Researcher: The target is a MoaD/ThiS family protein from the TACK group of archaea, possibly a single domain of it, and the binder is a 93-residue minibinder.

The target sequence is MREPATTDEIYVKVKFTSYLRDLIGRSDAIMKMKDGASVNDLMEILWEKWPIIGKMDLHGEGPIIILLNGKPVGRSVKLNDGDEVELIPPATGG

The starting binder is HRRLRRLFRKAHKAVKKIVAKVRKDDGLDVDAGLAFLKLLPELFVLIGASQALINKAEKYEKRLAKGEDEDIILIFIMQEHEYVKTQVKRIAQ

Backbone model:
């Protein structure tokens, strides 16, 4: 059961897809963040917890695609309590 | 199809070792990485991948053998394993 959010905290569900899921070893995680946090703030937290995400951002052949509630977004977008963020790692272009 | 499936099974075994070590935060399993990269050019030929991908696999094998570009190569291995897996399923199904 999720605790009620305080005025200064939100909870965001992060979904790991494709081979990122394999590397991390789980399909999702719940991240507690400060109210007002952006997608960029979330990515920084994820890099600290799972360094492979940061390595992928730095060395991958394309950006990690970020879906906020199913819609592609940039990293400056603000997050709200209950948001769902999906990470799609770079794919081979063939 | 038998050759392709056999090679993919070997490649998949190498990737399982790689994933296990990454999950322990122990970096790239270099021996497993080399094993995967050695299989990849023939896998690419069999699925009809581009010559550019074949060349890249050969380049990265040489660099990994020298202890270079481990993070870049790890991401390449994971990305190409997923690509090959998808193509093997299409061809064999």
């Amino acid at each position: 059961m999720r605790e009620p959010a305080t005025t200064d905290e939100i909870y965001v569900k992060v979904k790991f897809t494709s081979y990122l899921r394999d590397l991390i070893g789980r399909s999702d995680a719940i991240m507690k963040m400060k109210d007002g946090a952006s997608v960029n703030d979330l990515m920084e937290i994820l890099w600290e917890k799972w360094p492979i995400i940061g390595k992928m951002d730095l060395h991958g052949e394309g950006p990690i695609i970020i879906l906020l509630n199913g819609k592609p977004v940039g990293r400056s977008v603000k997050l709200n309590d209950g948001d769902e963020v999906e990470l799609i790692p770079p794919a081979t272009g063939g | 199809h038998r050759r392709l499936r056999r090679l993919f099974r070997k490649a998949h075994k190498a990737v399982k070792k790689i994933v296990a070590k990454v999950r322990k935060d122990d970096g790239l399993d270099v021996d497993a990485g080399l094993a995967f990269l050695k299989l990849l050019p023939e896998l690419f030929v069999l699925i009809g991948a581009s010559q550019a991908l074949i060349n890249k696999a050969e380049k990265y094998e040489k660099r990994l053998a020298k202890g270079e570009d481990e993070d870049i190569i790890l991401i390449f291995i994971m990305q190409e394993h997923e690509y090959v897996k998808t193509q093997v399923k299409r061809i064999a199904q």

Where do they meet?

Modeller: The site includes a helical stretch of the target with Tyr19, Asp22 and Leu23, another with Ile52, Lys55, Met56 and His59, the loop residue Glu61, and the tail from Pro90 to Gly94. The structures are computed, and every effect on binding I describe is a prediction rather than a measurement.

Researcher: Each candidate carries swaps in the binder and is compared with the reference, the best design so far. What does Ile75Arg do to the starting design?

Modeller: The modelled interface deteriorates sharply. Ile75, on the binder's fourth helix, rests against target Met56, whereas with arginine the binder has no reliable placement. A long, charged side chain probably suits that hydrophobic contact poorly.

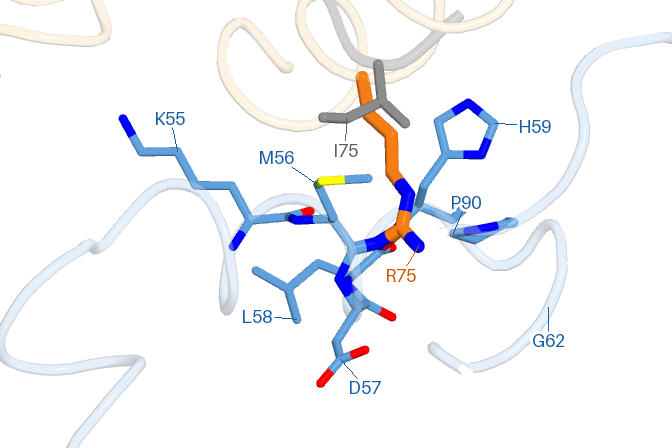
Ile75Arg near target Lys55, Met56 and His59, with the old side chain gray, the new one orange and target residues blue. Dashes in these pictures mark polar contacts in a single prediction; the text counts only contacts that most of the models share.

Researcher: What about Arg23Trp, Ser50Gln and Glu82Phe together?

Modeller: They bring a large deterioration, and the docking becomes uncertain. In the reference, binder Arg23 hydrogen-bonds to the backbone of target Asp22 and touches Gly25. The binder's Ser50 bonds to the backbone of target Gly94, and its Glu82 lies against target Tyr19. All three replacements are bulkier, but the blame cannot be divided.

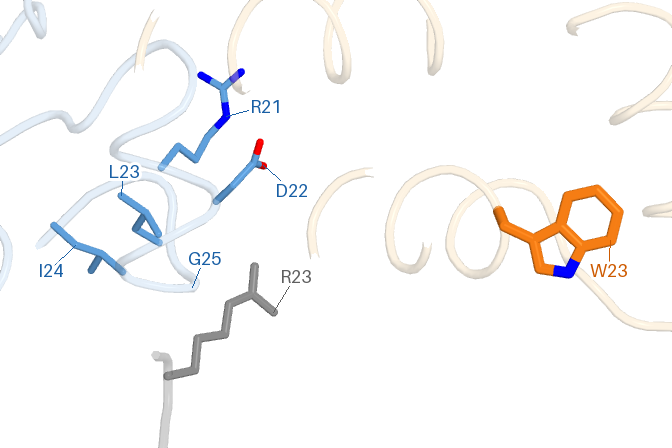
Arg23Trp, laid onto the reference pose, beside target Asp22, Leu23 and Gly25.

Researcher: And Val19Ala, in the first helix?

Modeller: The modelled interface holds about level, so valine stays. It only grazes target Asp22 and Leu23, while alanine settles against Asp22. Binder Arg23 trades target Gly25 for Leu23 and Ile24, and binder Asp26 reaches target Pro51. Valine's extra bulk seems to contribute little.

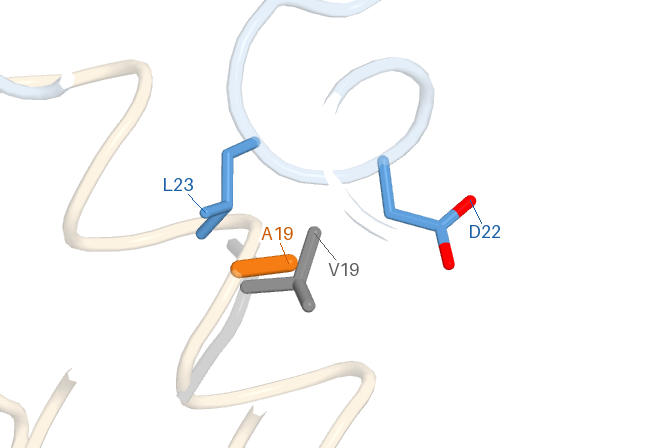
Val19Ala beside target Asp22 and Leu23.

Researcher: How do Ala35Lys, Ile72Ala and Gln79Met fare?

Modeller: The modelled interface improves, and this candidate becomes the reference. Binder Gln79 contacts target Tyr19, Pro90 and Thr92. Methionine keeps the first two and exchanges Thr92 for Ala91 and Glu61. A flexible, nonpolar chain plausibly suits the tyrosine and proline rings, though no swap is isolated here. Shrinking Ile72 loosens its contact with target His59, and binder position 35 has no lasting contact before or after.

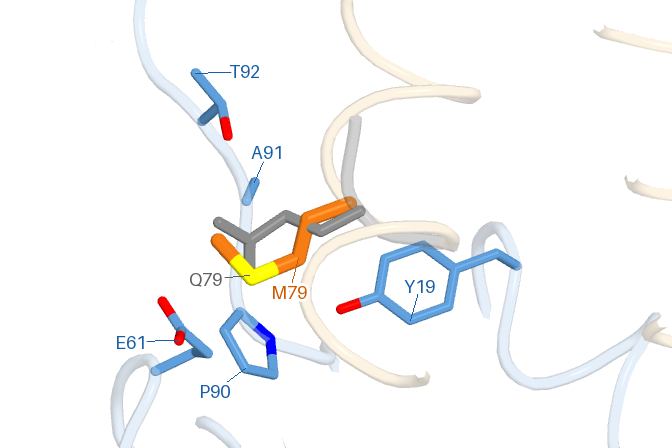
Gln79Met among target Tyr19, Glu61, Pro90, Ala91 and Thr92.

Researcher: From there, what happens with Met78Phe, Met79Arg and Glu80Gln?

Modeller: The deterioration is severe. Phe78 touches target Tyr19 and Leu23 just as methionine does. Gln80 keeps the hydrogen bond to target Thr92 but loses the packing against it. Arg79 even adds a salt bridge to target Glu61 and a hydrogen bond to the Ala91 backbone. Placing a charge beside Tyr19 and Pro90 may cost more than those bonds return, though the other swaps could contribute.

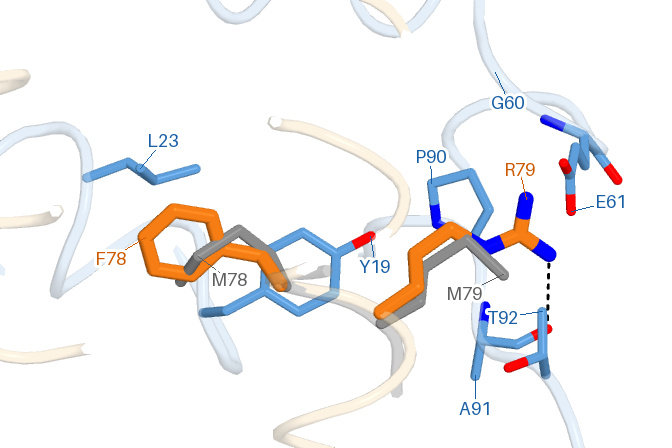
Met79Arg and Met78Phe with target Tyr19, Leu23, Glu61, Pro90 and Ala91.

Researcher: Suppose Glu80Gln comes with Val15Arg and Thr86Arg instead.

Modeller: That combination improves the modelled interface, and all three swaps enter the reference. Neither Val15 nor Thr86 holds a steady contact with the target. Arg15 now forms a salt bridge with target Asp22, and Arg86 hydrogen-bonds to the backbone of target Thr92. Gln80 both bonds to and packs against Thr92, as glutamate does. The arginines' reach may explain the gain, which comes despite binder Glu82 now lying near the like-charged Asp22.

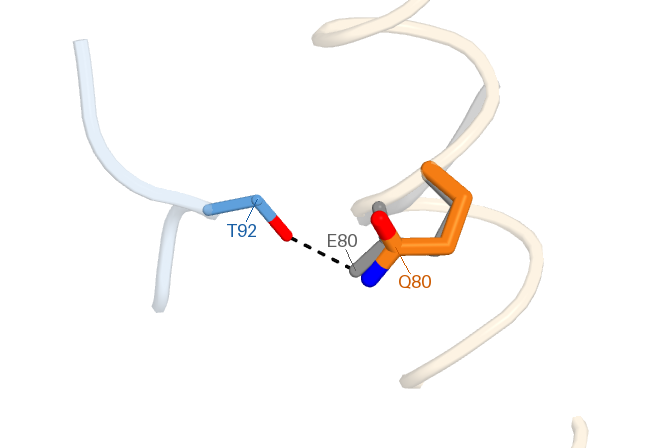
Glu80Gln beside target Thr92.

Researcher: What does Gln87Lys do?

Modeller: It leaves the modelled interface essentially unchanged and is not kept. Gln87 has no regular partner on the target, and lysine merely brushes Gly94. A hydrogen bond also appears between binder Asp71 and target His59, without evident benefit.

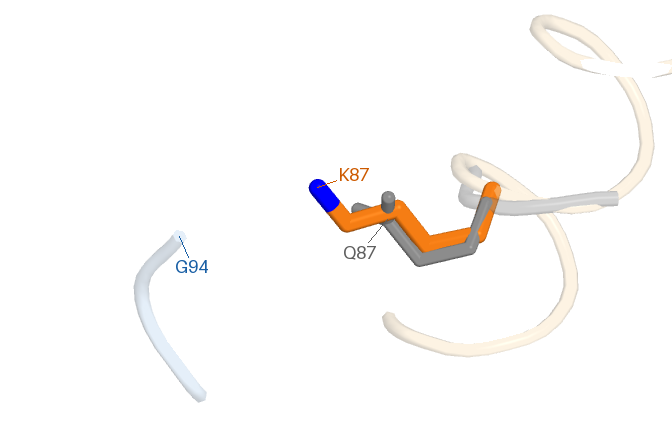
Gln87Lys near target Gly94.

Researcher: And Arg9Lys?

Modeller: There is no appreciable change, so arginine stays. Neither side chain engages the target from this spot in the first helix, and the positive charge is preserved. Binder Tyr83 picks up contact with target Gly94, to little apparent effect.

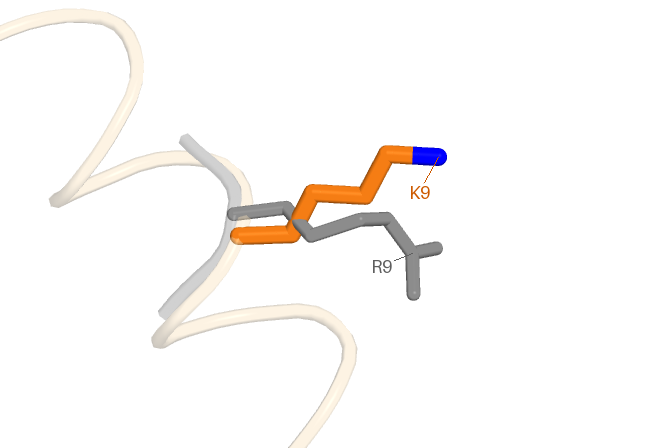
Arg9Lys, with no target residue close enough to be drawn.

Researcher: What about Lys56Trp, in the third helix?

Modeller: The modelled interface deteriorates. Binder Lys56 forms a salt bridge with target Glu61, and tryptophan finds no stable contact to replace it. The binder's Tyr60 and Met79 also lose hold of Glu61, and its Asp71 stops packing against target His59. Since this swap stands alone, it is good evidence that the position favors a positive partner for the glutamate.

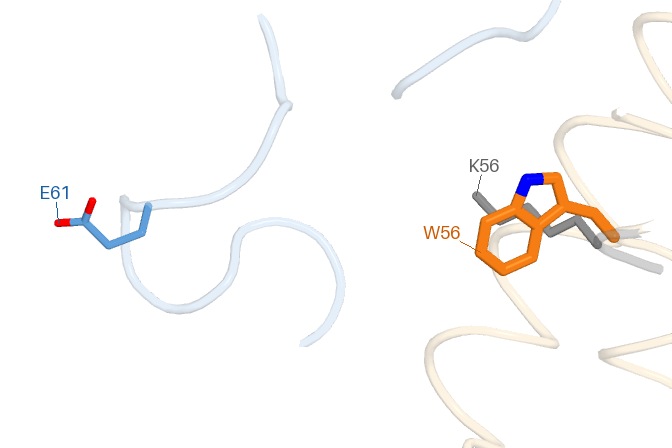
Lys56Trp near target Glu61.

Researcher: How does Arg9Lys do alongside Met78Phe and Met79Val?

Modeller: This set makes the modelled interface deteriorate. Lys9 remains out of contact, and Phe78 retains target Tyr19 and Leu23. Val79 keeps target Tyr19, Pro90 and Ala91 but trades Glu61 for Thr92. Meanwhile, binder Gln80 lets go of Thr92, and binder Tyr60 loses its bond to Glu61. Arg9Lys is neutral alone, so suspicion falls on replacing one or both methionines with less adaptable shapes.

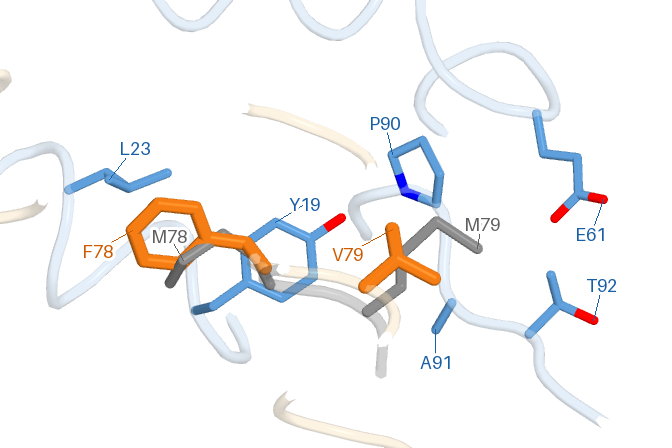
Met79Val and Met78Phe with target Tyr19, Leu23, Pro90, Ala91 and Thr92.

Researcher: What comes of Arg15Leu, Asp71Trp and Ile75Val?

Modeller: The result is a deterioration. Leu15 gives up the salt bridge to target Asp22. Trp71 still lies against target Lys55 and His59 and adds Ile52, but it cannot pair with the lysine's charge as aspartate does. Val75 keeps target Met56 and Glu61, exchanging His59 for Gly60 and Pro90. Losing two salt bridges is a plausible cause, with valine's share unknown.

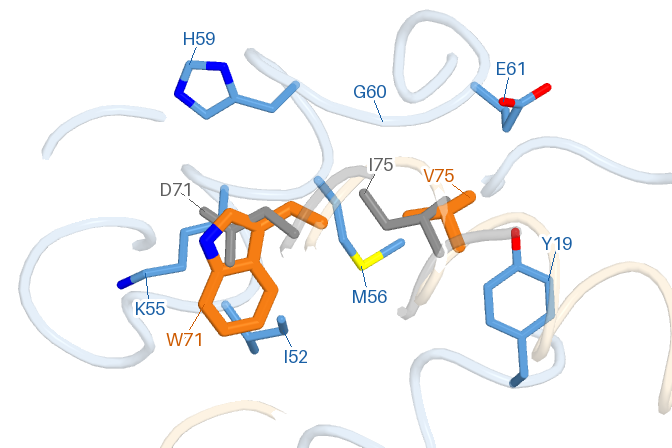
Ile75Val and Asp71Trp with target Ile52, Lys55, Met56 and His59.

Researcher: And Glu68Lys, in the loop before the fourth helix?

Modeller: Here the modelled interface improves, making this candidate the reference. Neither glutamate nor lysine contacts the target steadily. Elsewhere, binder Asp26 gains packing against target Pro51 and a backbone hydrogen bond with target Lys55, while binder Tyr60 loses its bond to target Glu61. The charge reversal may act at a distance or shift how the binder sits, but the contacts do not settle why.

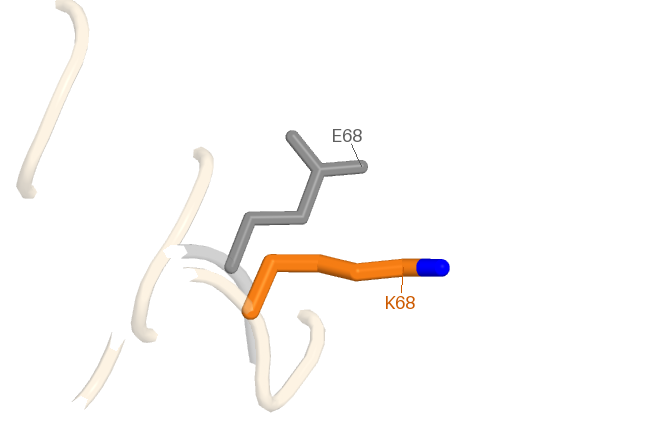
Glu68Lys, with no target residue within drawing range.

Researcher: What is the effect of Met79Phe, Glu82Tyr and Arg86Asn?

Modeller: A steep deterioration follows. Phe79 keeps target Tyr19 and Ala91 but exchanges Pro90 for Thr92. Tyr82 leaves Tyr19 and only skims target Ser18, and the shorter Asn86 loses the bond to the Thr92 backbone. Binder Asp26 also drops its contacts, while the binder's Ala52 and Leu53 meet target Gly94. Together this suggests that the binder is seated differently.

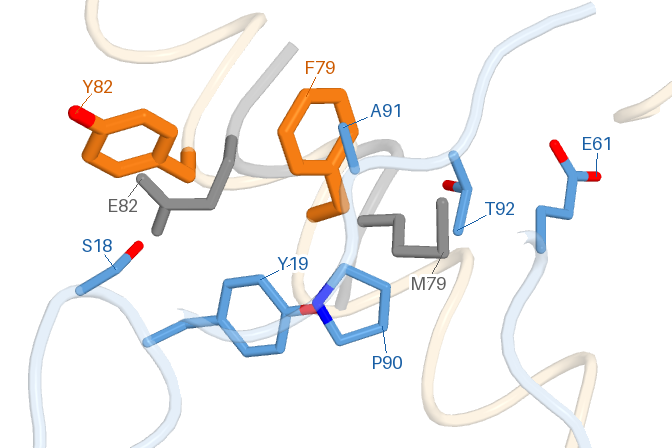
Met79Phe and Glu82Tyr near target Ser18, Tyr19, Pro90, Ala91 and Thr92.

Researcher: How about Arg23Leu, Lys56Met and Asp71Phe?

Modeller: With those, the modelled interface deteriorates. Binder Leu23 only grazes the target from Asp22 to Gly25, without arginine's hydrogen bond. Binder Met56 loses the salt bridge to target Glu61. Phe71 lies against the target's Ile52, Lys55 and Met56 but forfeits the salt bridge to Lys55. The binder's Asp26 contacts disappear too. Nonpolar replacements apparently fail to make up for three polar links, though their separate costs are unknown.

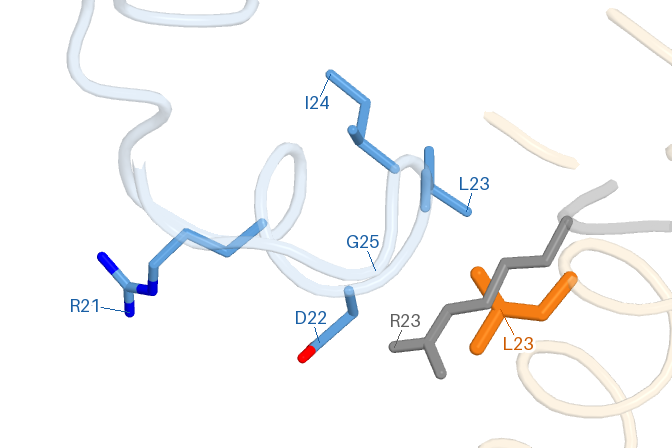
Arg23Leu beside target Asp22, Leu23, Ile24 and Gly25.

Researcher: And Arg23Leu with Arg15Trp and Asp26Leu?

Modeller: The modelled interface deteriorates greatly, leaving no trustworthy pose. In the reference, both arginines hold target Asp22, one by its side chain and one by its backbone, while binder Asp26 meets target Pro51 and Lys55. Changing all three probably strips this edge of its polar anchoring.

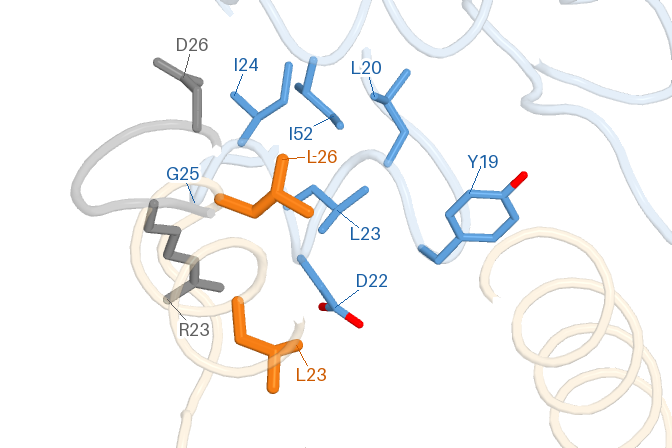
Asp26Leu and Arg23Leu, laid onto the reference pose, near target Asp22, Leu23, Gly25 and Ile52.

Researcher: What do Ile75Glu, Glu82Phe and Arg86Leu give?

Modeller: They give a drastic deterioration, with no dependable binding position. The original residues contact target Met56, Tyr19 and the Thr92 backbone, respectively. Glutamate would put a charge at a hydrophobic contact, and leucine's side chain cannot donate a hydrogen bond. Either could matter, as could the phenylalanine.

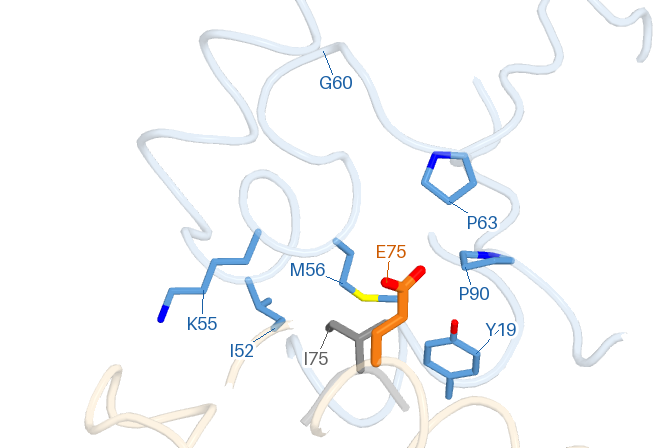
Ile75Glu among target Tyr19, Ile52, Lys55, Met56 and Pro90.

Researcher: What about Ile75Tyr on its own?

Modeller: The modelled interface deteriorates by a wide margin. Tyrosine keeps the contact with target Met56, adds Ile52, Lys55 and Gly60, and hydrogen-bonds to the backbones of Ile52 and Met56. However, binder Val22 loses target Ile52, and binder Asp26 loses target Pro51 and Lys55. The larger ring may gain its own contacts by displacing others.

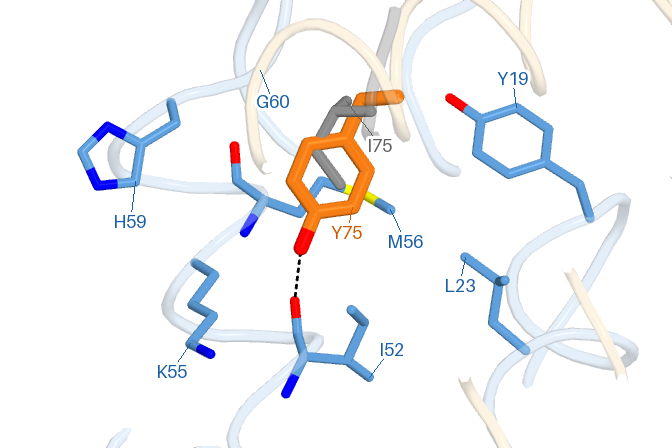
Ile75Tyr with target Ile52, Lys55, Met56 and Gly60.

Researcher: Which design comes out best overall?

Modeller: The reference carrying Val15Arg, Ala35Lys, Glu68Lys, Ile72Ala, Gln79Met, Glu80Gln and Thr86Arg. Its modelled interface is greatly improved over the start and is predicted with confidence.

Its sequence is HRRLRRLFRKAHKARKKIVAKVRKDDGLDVDAGLKFLKLLPELFVLIGASQALINKAEKYEKRLAKGKDEDAILIFIMMQHEYVKRQVKRIAQ

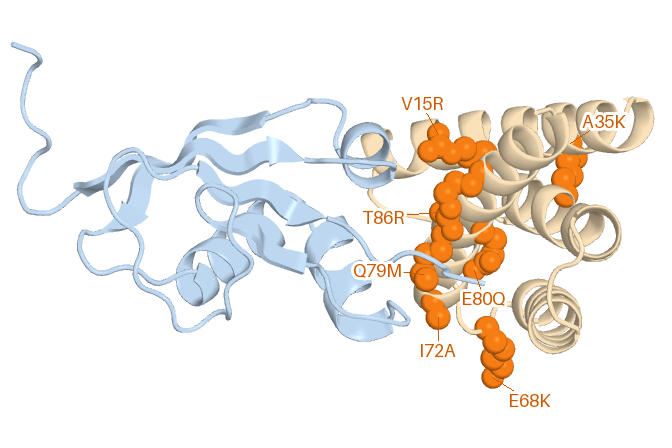
The final complex, with the target pale blue, the binder pale orange and side chains that differ from the start as orange spheres.

Researcher: So what does this target want from a binder?

Modeller: The predictions favor a nonpolar center on the binder's fourth helix: Ile75 against target Met56, Met78 against target Tyr19 and Leu23, and Met79 against Tyr19, Pro90 and Ala91. Around it they favor matched charges, with binder Arg15, Lys56 and Asp71 pairing with target Asp22, Glu61 and Lys55, respectively. Hydrogen bonds complete the rim, from binder Arg23 to the Asp22 backbone and from binder Gln80 and Arg86 to target Thr92. Lysine is also preferred to glutamate at binder position 68, despite making no steady contact.

The evidence is firmest for binder positions 56, 68 and 75, where single swaps change the outcome, while most of the rest comes from combinations. The predictions argue against charge or a large ring at position 75, replacing the two central methionines, and trading the rim's polar links for hydrophobic bulk, even when a swap adds contacts of its own.